# Swaps in a nanobody against a Phenylobacterium protein

The target was a homing endonuclease associated repeat-containing protein from Phenylobacterium.

Target sequence: MTDRPRHRTATDDELLEDLRRLLDEHGKLTMSLIEASPITRSPNTYVRRFGSLTAAYARIGYKMSERQCAAAARFRRPQRNG

Starting nanobody, numbered sequentially along the chain: QVQLQESGGGLVQAGGSLRLSCAASGTDLSIYDVGWYRQAPGKERELVAGITTRSGATYADSVKSRFTISRDNAKNTVYLQMNSLKPEDTAVYYCAALRVVNGINLYWGQGTQVTVSS

In silico complex, binder last:
Amino acid sequence: MTDRPRHRTATDDELLEDLRRLLDEHGKLTMSLIEASPITRSPNTYVRRFGSLTAAYARIGYKMSERQCAAAARFRRPQRNG
Amino acid sequence: QVQLQESGGGLVQAGGSLRLSCAASGTDLSIYDVGWYRQAPGKERELVAGITTRSGATYADSVKSRFTISRDNAKNTVYLQMNSLKPEDTAVYYCAALRVVNGINLYWGQGTQVTVSS
Repeated sequence: MTDRPRHRTATDDELLEDLRRLLDEHGKLTMSLIEASPITRSPNTYVRRFGSLTAAYARIGYKMSERQCAAAARFRRPQRNG
Repeated sequence: QVQLQESGGGLVQAGGSLRLSCAASGTDLSIYDVGWYRQAPGKERELVAGITTRSGATYADSVKSRFTISRDNAKNTVYLQMNSLKPEDTAVYYCAALRVVNGINLYWGQGTQVTVSS
């Protein structure tokens, strides 16, 4: 039993609702929180489905603070491999 | 010290049921997001189910409708009810508890083996 679709089985709305729940729990979102959370899929899932974490955030109306934006810019990797 | 103890694993035939428990000591689980993860030999650990402090639940697609996560705050315990078990559910199951207080605080249990025979 190895033919199960990996990423097409969760809808965009389900992924975004999980992200909203995480935001409601903690008041802010970071890549580290999404990675550690038992509420959401990995950050890579969101990047693959929405193009970026920032795009996923826009879909749920979340705006990072200026401090978060500065931190995200420093931590950004040039190429996503997984 | 925060400690999580999984229990309830074992050997079960396909189609059967098990209930896993994750009991906490040293903290109040009601203030944590809690998740069940599993890892089969040679595979990456995967999230199976998670529950918020307000009991909102999320599930991996492979277990949706068959597994139910719940919490009993009076017993300081989170459960994973696993029904209609399949051989591909065979794995070590771990619970994890997450709280954000001056950074991410994430605690793991030691794991409990679930083996589903055909």

All structures and outcomes described here were computed predictions, not laboratory measurements.

## L to Y at position 98

Swapping L to Y at position 98 of the starting nanobody was predicted to compromise binding severely. This CDR3 leucine rested against the target's S37 and P38. The mutant could not be placed reliably on the target, so its contacts were unknown, but a rigid ring may have been too bulky here.

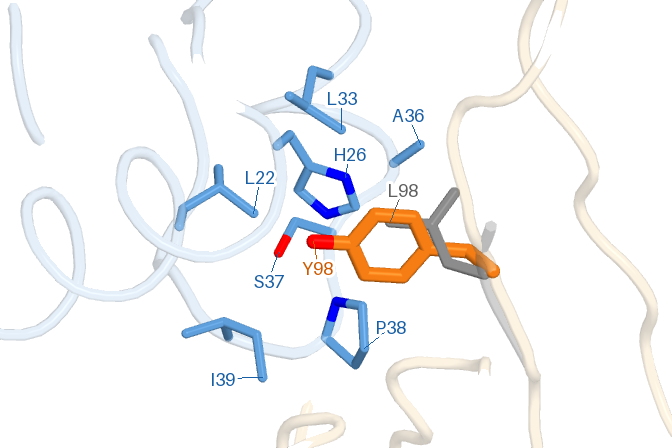
L to Y at position 98, overlaid on the earlier pose, with the old side chain gray, the new one orange and target residues, including S37 and P38, blue. Each close-up shows one of several predicted models, with close polar atoms joined by dashes; the text goes by what most predictions agree on, which may be fewer bonds.

## V to W at position 34

Relative to the starting design, still the current lead, V to W at position 34 was predicted to be very detrimental. The CDR1 valine only grazed target P38, and no dependable pose emerged with tryptophan. This position usually faces a nanobody's core, so the swap may have disturbed the fold.

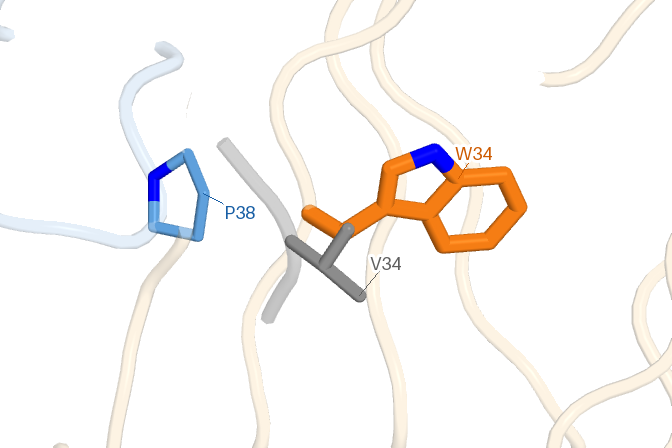
V to W at position 34, with target P38.

## L to F at position 98

When L to F at position 98 was introduced into the current lead, modelled binding weakened sharply. Leucine's fit against target S37 and P38 again gave way to an uncertain pose. Since phenylalanine lacks tyrosine's hydroxyl, the ring itself looked like the shared problem.

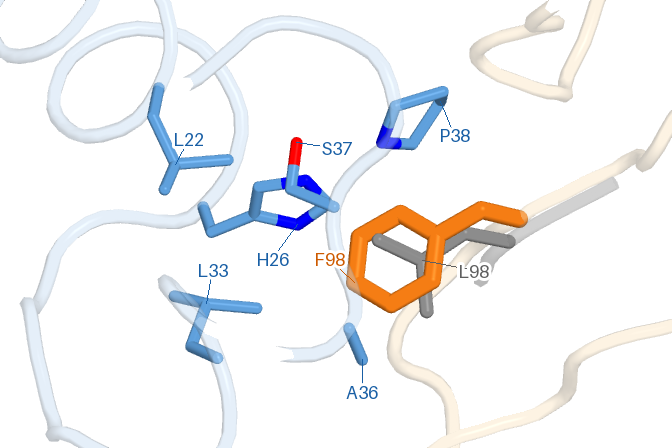
L to F at position 98, near target L33, A36, S37 and P38.

## L to G at position 106

L to G at position 106 was expected to make the nanobody a much looser binder. The CDR3 leucine had only brushed target A36, too little to explain why the mutant had no convincing pose. Glycine may have left the loop too flexible or poorly supported.

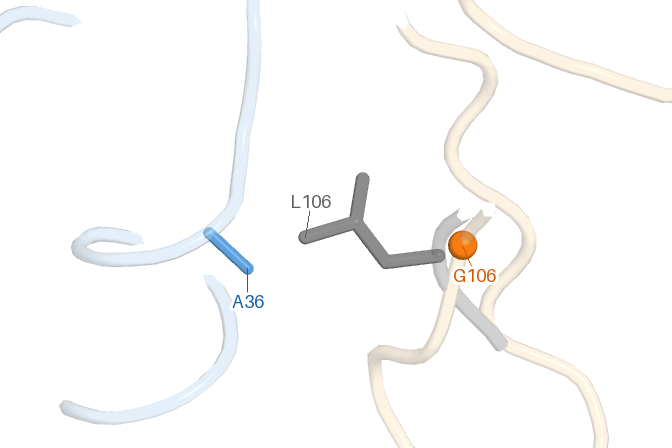
L to G at position 106, overlaid on the earlier pose beside target A36.

## G to L at position 35

With G to L at position 35, binding was predicted to suffer badly. This CDR1 glycine lay just within reach of target P38, and the mutant's placement was unreliable. The absence of a side chain may have been what left room for the proline and the binder residues around it.

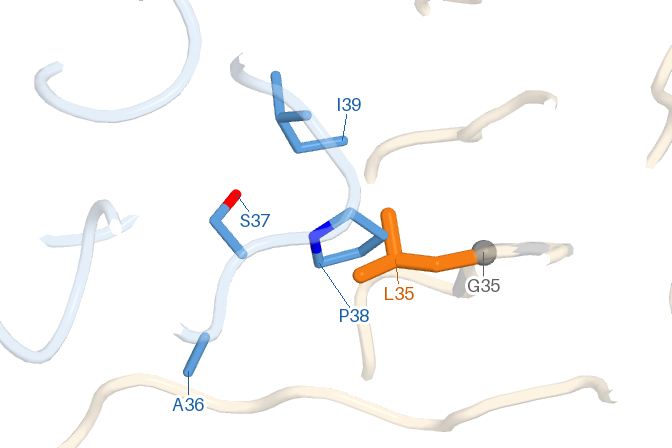
G to L at position 35, overlaid on the earlier pose with target A36 through I39.

## T to W at position 58

T to W at position 58 was computed to be very harmful to binding compared with the current lead. The CDR2 threonine hydrogen-bonded to target D18 and leaned on target I39. Tryptophan gave no trustworthy pose, plausibly because it was too large for a site that suited a compact, partly polar residue.

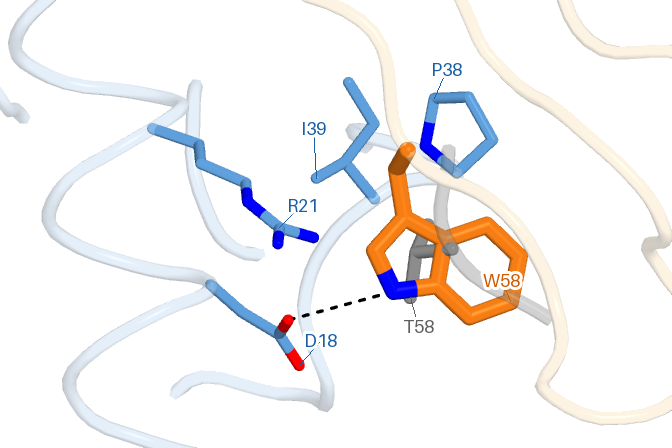
T to W at position 58, with target D18, R21, P38 and I39.

## R to P at position 54

When R to P at position 54 was introduced, predicted binding fell steeply. The CDR2 arginine made only glancing contact with target D24 and E25, and the mutant's pose was unresolved. Proline could have distorted the turn that presented binder T53 to E25, and it also removed a positive charge near two acids.

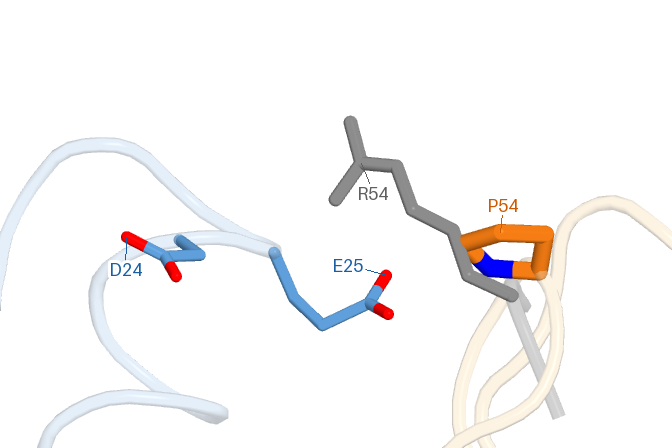
R to P at position 54, overlaid on the earlier pose with target D24 and E25.

## I to L at position 51

I to L at position 51 was predicted to produce a far looser binder than the current lead. The CDR2 isoleucine scarcely reached target I39, yet its isomer yielded no reliable complex. The contacts did not explain so large a loss.

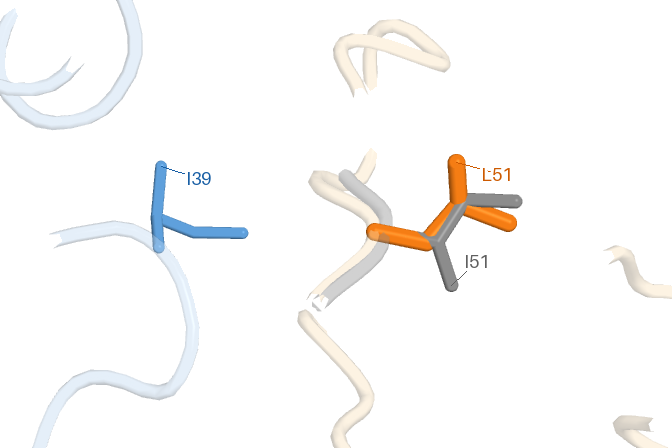
I to L at position 51, overlaid on the earlier pose beside target I39.

## T to E at position 58

Swapping T to E at position 58 was expected to cost a great deal of binding. Threonine had engaged target D18 and I39, whereas the mutant could not be positioned with confidence. Putting a longer, acidic side chain in place of D18's hydrogen-bond partner may have caused both crowding and repulsion.

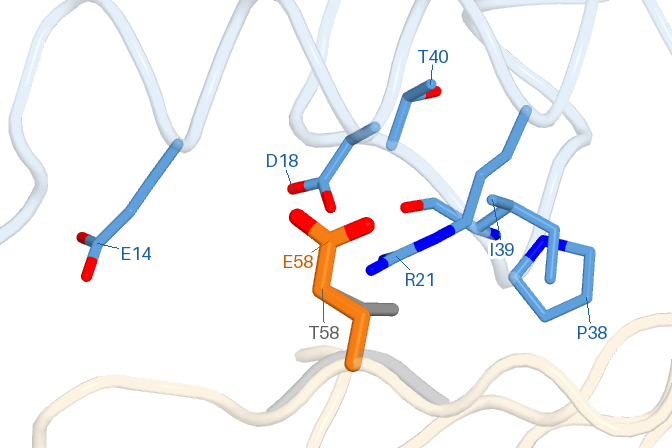
T to E at position 58, overlaid on the earlier pose near target E14, D18, R21 and I39.

## T to Q at position 58

T to Q at position 58 was predicted to be detrimental, though less so than tryptophan or glutamate. The pose was too uncertain to show whether glutamine kept threonine's contacts with target D18 and I39. Avoiding the charge apparently limited the damage, but the extra length still seemed unwelcome. The starting design remained the current lead.

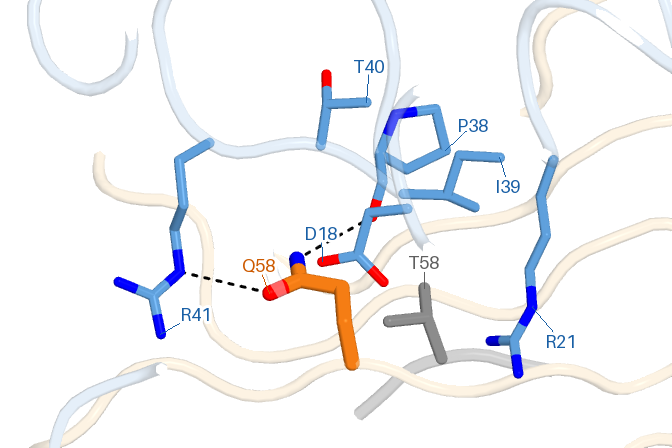
T to Q at position 58, near target D18, R21, P38 and I39.

## T to S at position 52

When T to S at position 52 was introduced, predicted binding improved, and this mutant became the current lead. The CDR2 threonine had touched target E25 and I39, while serine kept only I39. Binder D33 also lost its packing against target E25 and its hydrogen bond to H26, and binder D61 stopped packing against target A10. These losses did not account for the gain, although shedding a methyl group may have eased a tight fit.

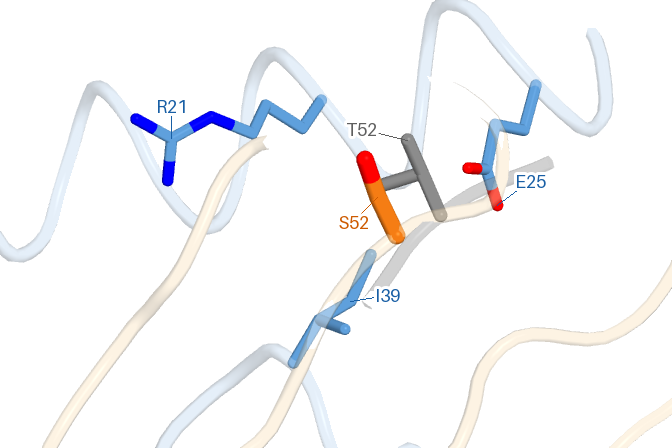
T to S at position 52, with target R21, E25 and I39.

## L to M at position 98

L to M at position 98 was predicted to make a tighter binder, and it was carried forward alongside S52. Methionine kept leucine's contacts with target S37 and P38 and extended to L33 and A36 on the adjoining helix. A slender, flexible chain could presumably reach this nonpolar surface where the aromatic rings had not fitted.

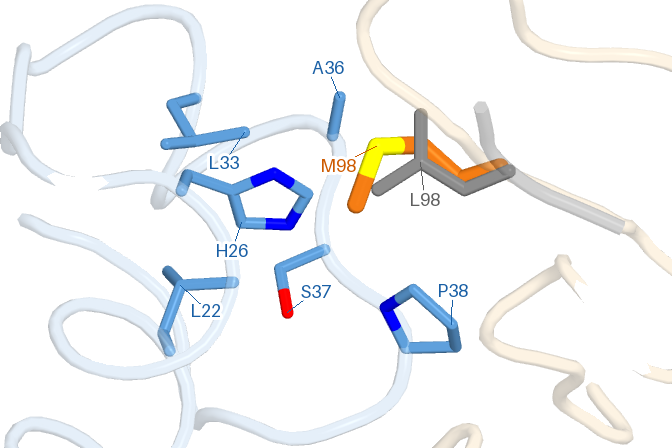
L to M at position 98, near target L33, A36, S37 and P38.

## S to D at position 52

With S to D at position 52, modelled binding was compromised, so serine stayed. In the current lead, serine lay against target R21 and I39. Aspartate kept I39 and formed a salt bridge with R21, while binder D33 and T58 gained hydrogen bonds to target H26 and R21, respectively. The contacts alone suggested a gain, but partly burying a charge may have cost more than the new bonds repaid.

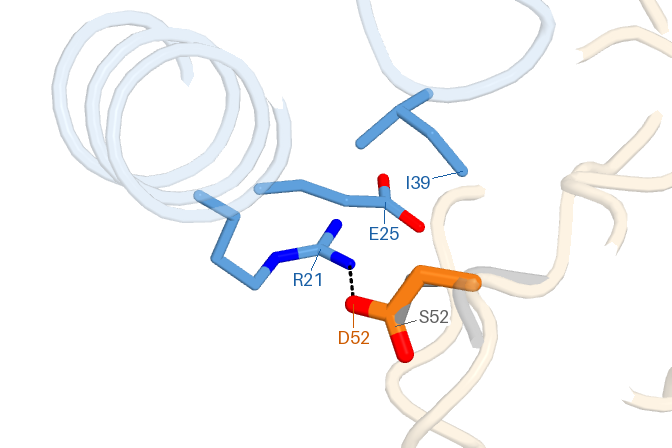
S to D at position 52, with target R21, E25 and I39.

## I to A at position 104

Relative to the current lead, I to A at position 104 was predicted to be very damaging to binding. The CDR3 isoleucine covered target S32, L33 and A36, and without it no credible pose emerged. Alanine's lone methyl was probably too small to cover that stretch of helix.

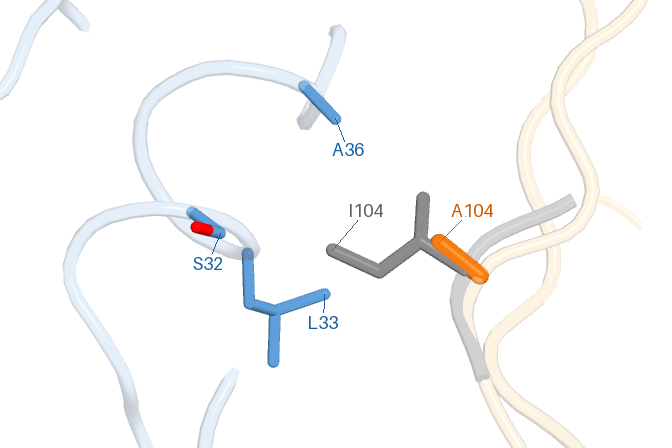
I to A at position 104, overlaid on the earlier pose with target S32, L33 and A36.

## L to I at position 106

When L to I at position 106 was introduced, computed binding was essentially unchanged, and the swap was not kept. Isoleucine settled against target A36, which leucine had only skimmed, but binder Y37 lost its packing against target P38. Together with the glycine mutant, this suggested that hydrophobic bulk mattered more here than exact shape.

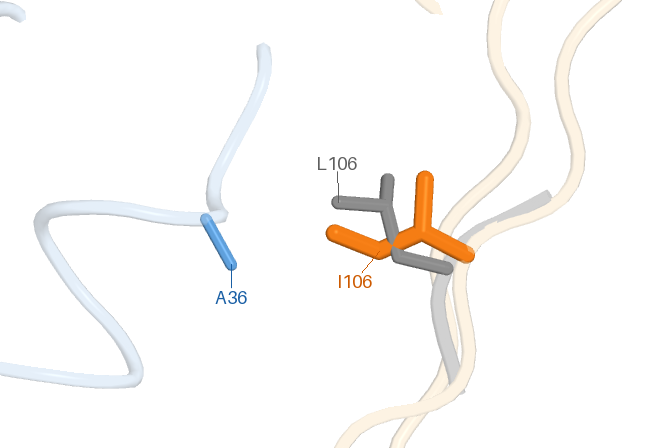
L to I at position 106, with target A36.

## M to V at position 98

M to V at position 98 was expected to make a much looser binder than the current lead. Of methionine's partners on the target, L33, A36, S37 and P38, valine retained only P38. It was apparently too short, and a new hydrogen bond from binder T58 to the backbone of target I39 did not compensate. Methionine stayed.

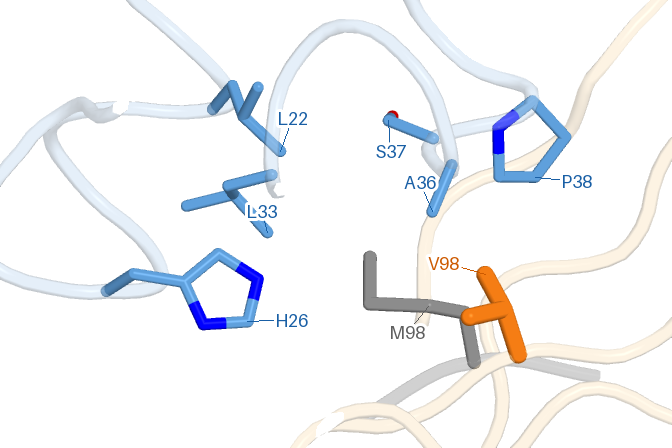
M to V at position 98, near target L33, A36, S37 and P38.

## G to Y at position 56

Swapping G to Y at position 56 was predicted to improve binding, and this mutant became the current lead. The CDR2 glycine had hardly met target R21, whereas tyrosine lay across target E17, D18, R21 and I39 and hydrogen-bonded to D18. A broad ring with a polar tip seemed well suited to this charged helix face.

The surrounding contacts shifted too. Binder D33 regained its hydrogen bond to target H26, binder T53 packed against target E25, and binder T58 hydrogen-bonded to the backbone of target P38. Meanwhile, binder D33, Y37 and S52 lost their packing against target I39, P38 and R21, respectively.

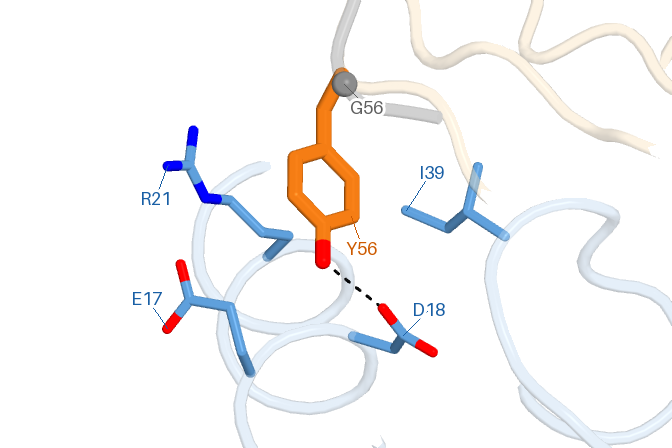
G to Y at position 56, with target E17, D18, R21 and I39.

## The final design and what this target wanted

The best design combined T to S at position 52, G to Y at position 56 and L to M at position 98. It was predicted to bind far better than the starting nanobody, with a confidently modelled interface.

Final sequence: QVQLQESGGGLVQAGGSLRLSCAASGTDLSIYDVGWYRQAPGKERELVAGISTRSYATYADSVKSRFTISRDNAKNTVYLQMNSLKPEDTAVYYCAAMRVVNGINLYWGQGTQVTVSS

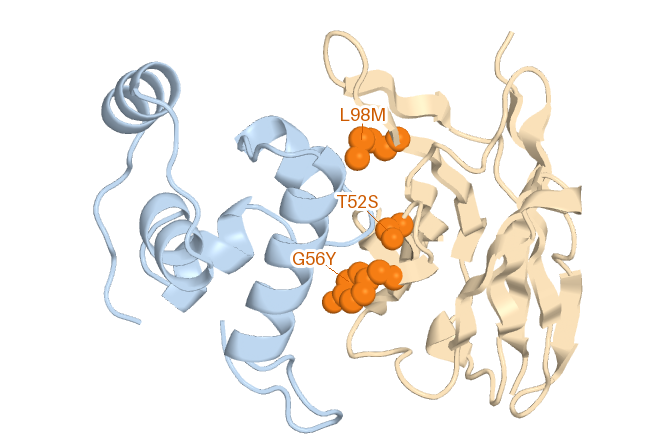
The final complex, with the target pale blue, the binder pale orange and the side chains that differ from the start as orange spheres.

The predictions favored a binder that closed around the target's P38 and I39 and reached onto the nearby helices. In CDR3, that meant a long, flexible M98 spanning target L33 to P38 and a substantial hydrophobic side chain at 104. In CDR2, it meant a small, neutral S52, a compact T58 and an aromatic Y56 able to hydrogen-bond to target D18. Binder D33, L47, T53 and V100 also lined the final interface, and framework D61 and K64 formed salt bridges with target R41 and E14, though none of these was varied.

The predictions disfavored rings or a short side chain at binder position 98, larger residues at 58, aspartate at 52, and trimming 104 or 106. They also argued for caution at binder V34, G35, I51 and R54, where contact with the target was marginal but the one swap tried at each was very costly.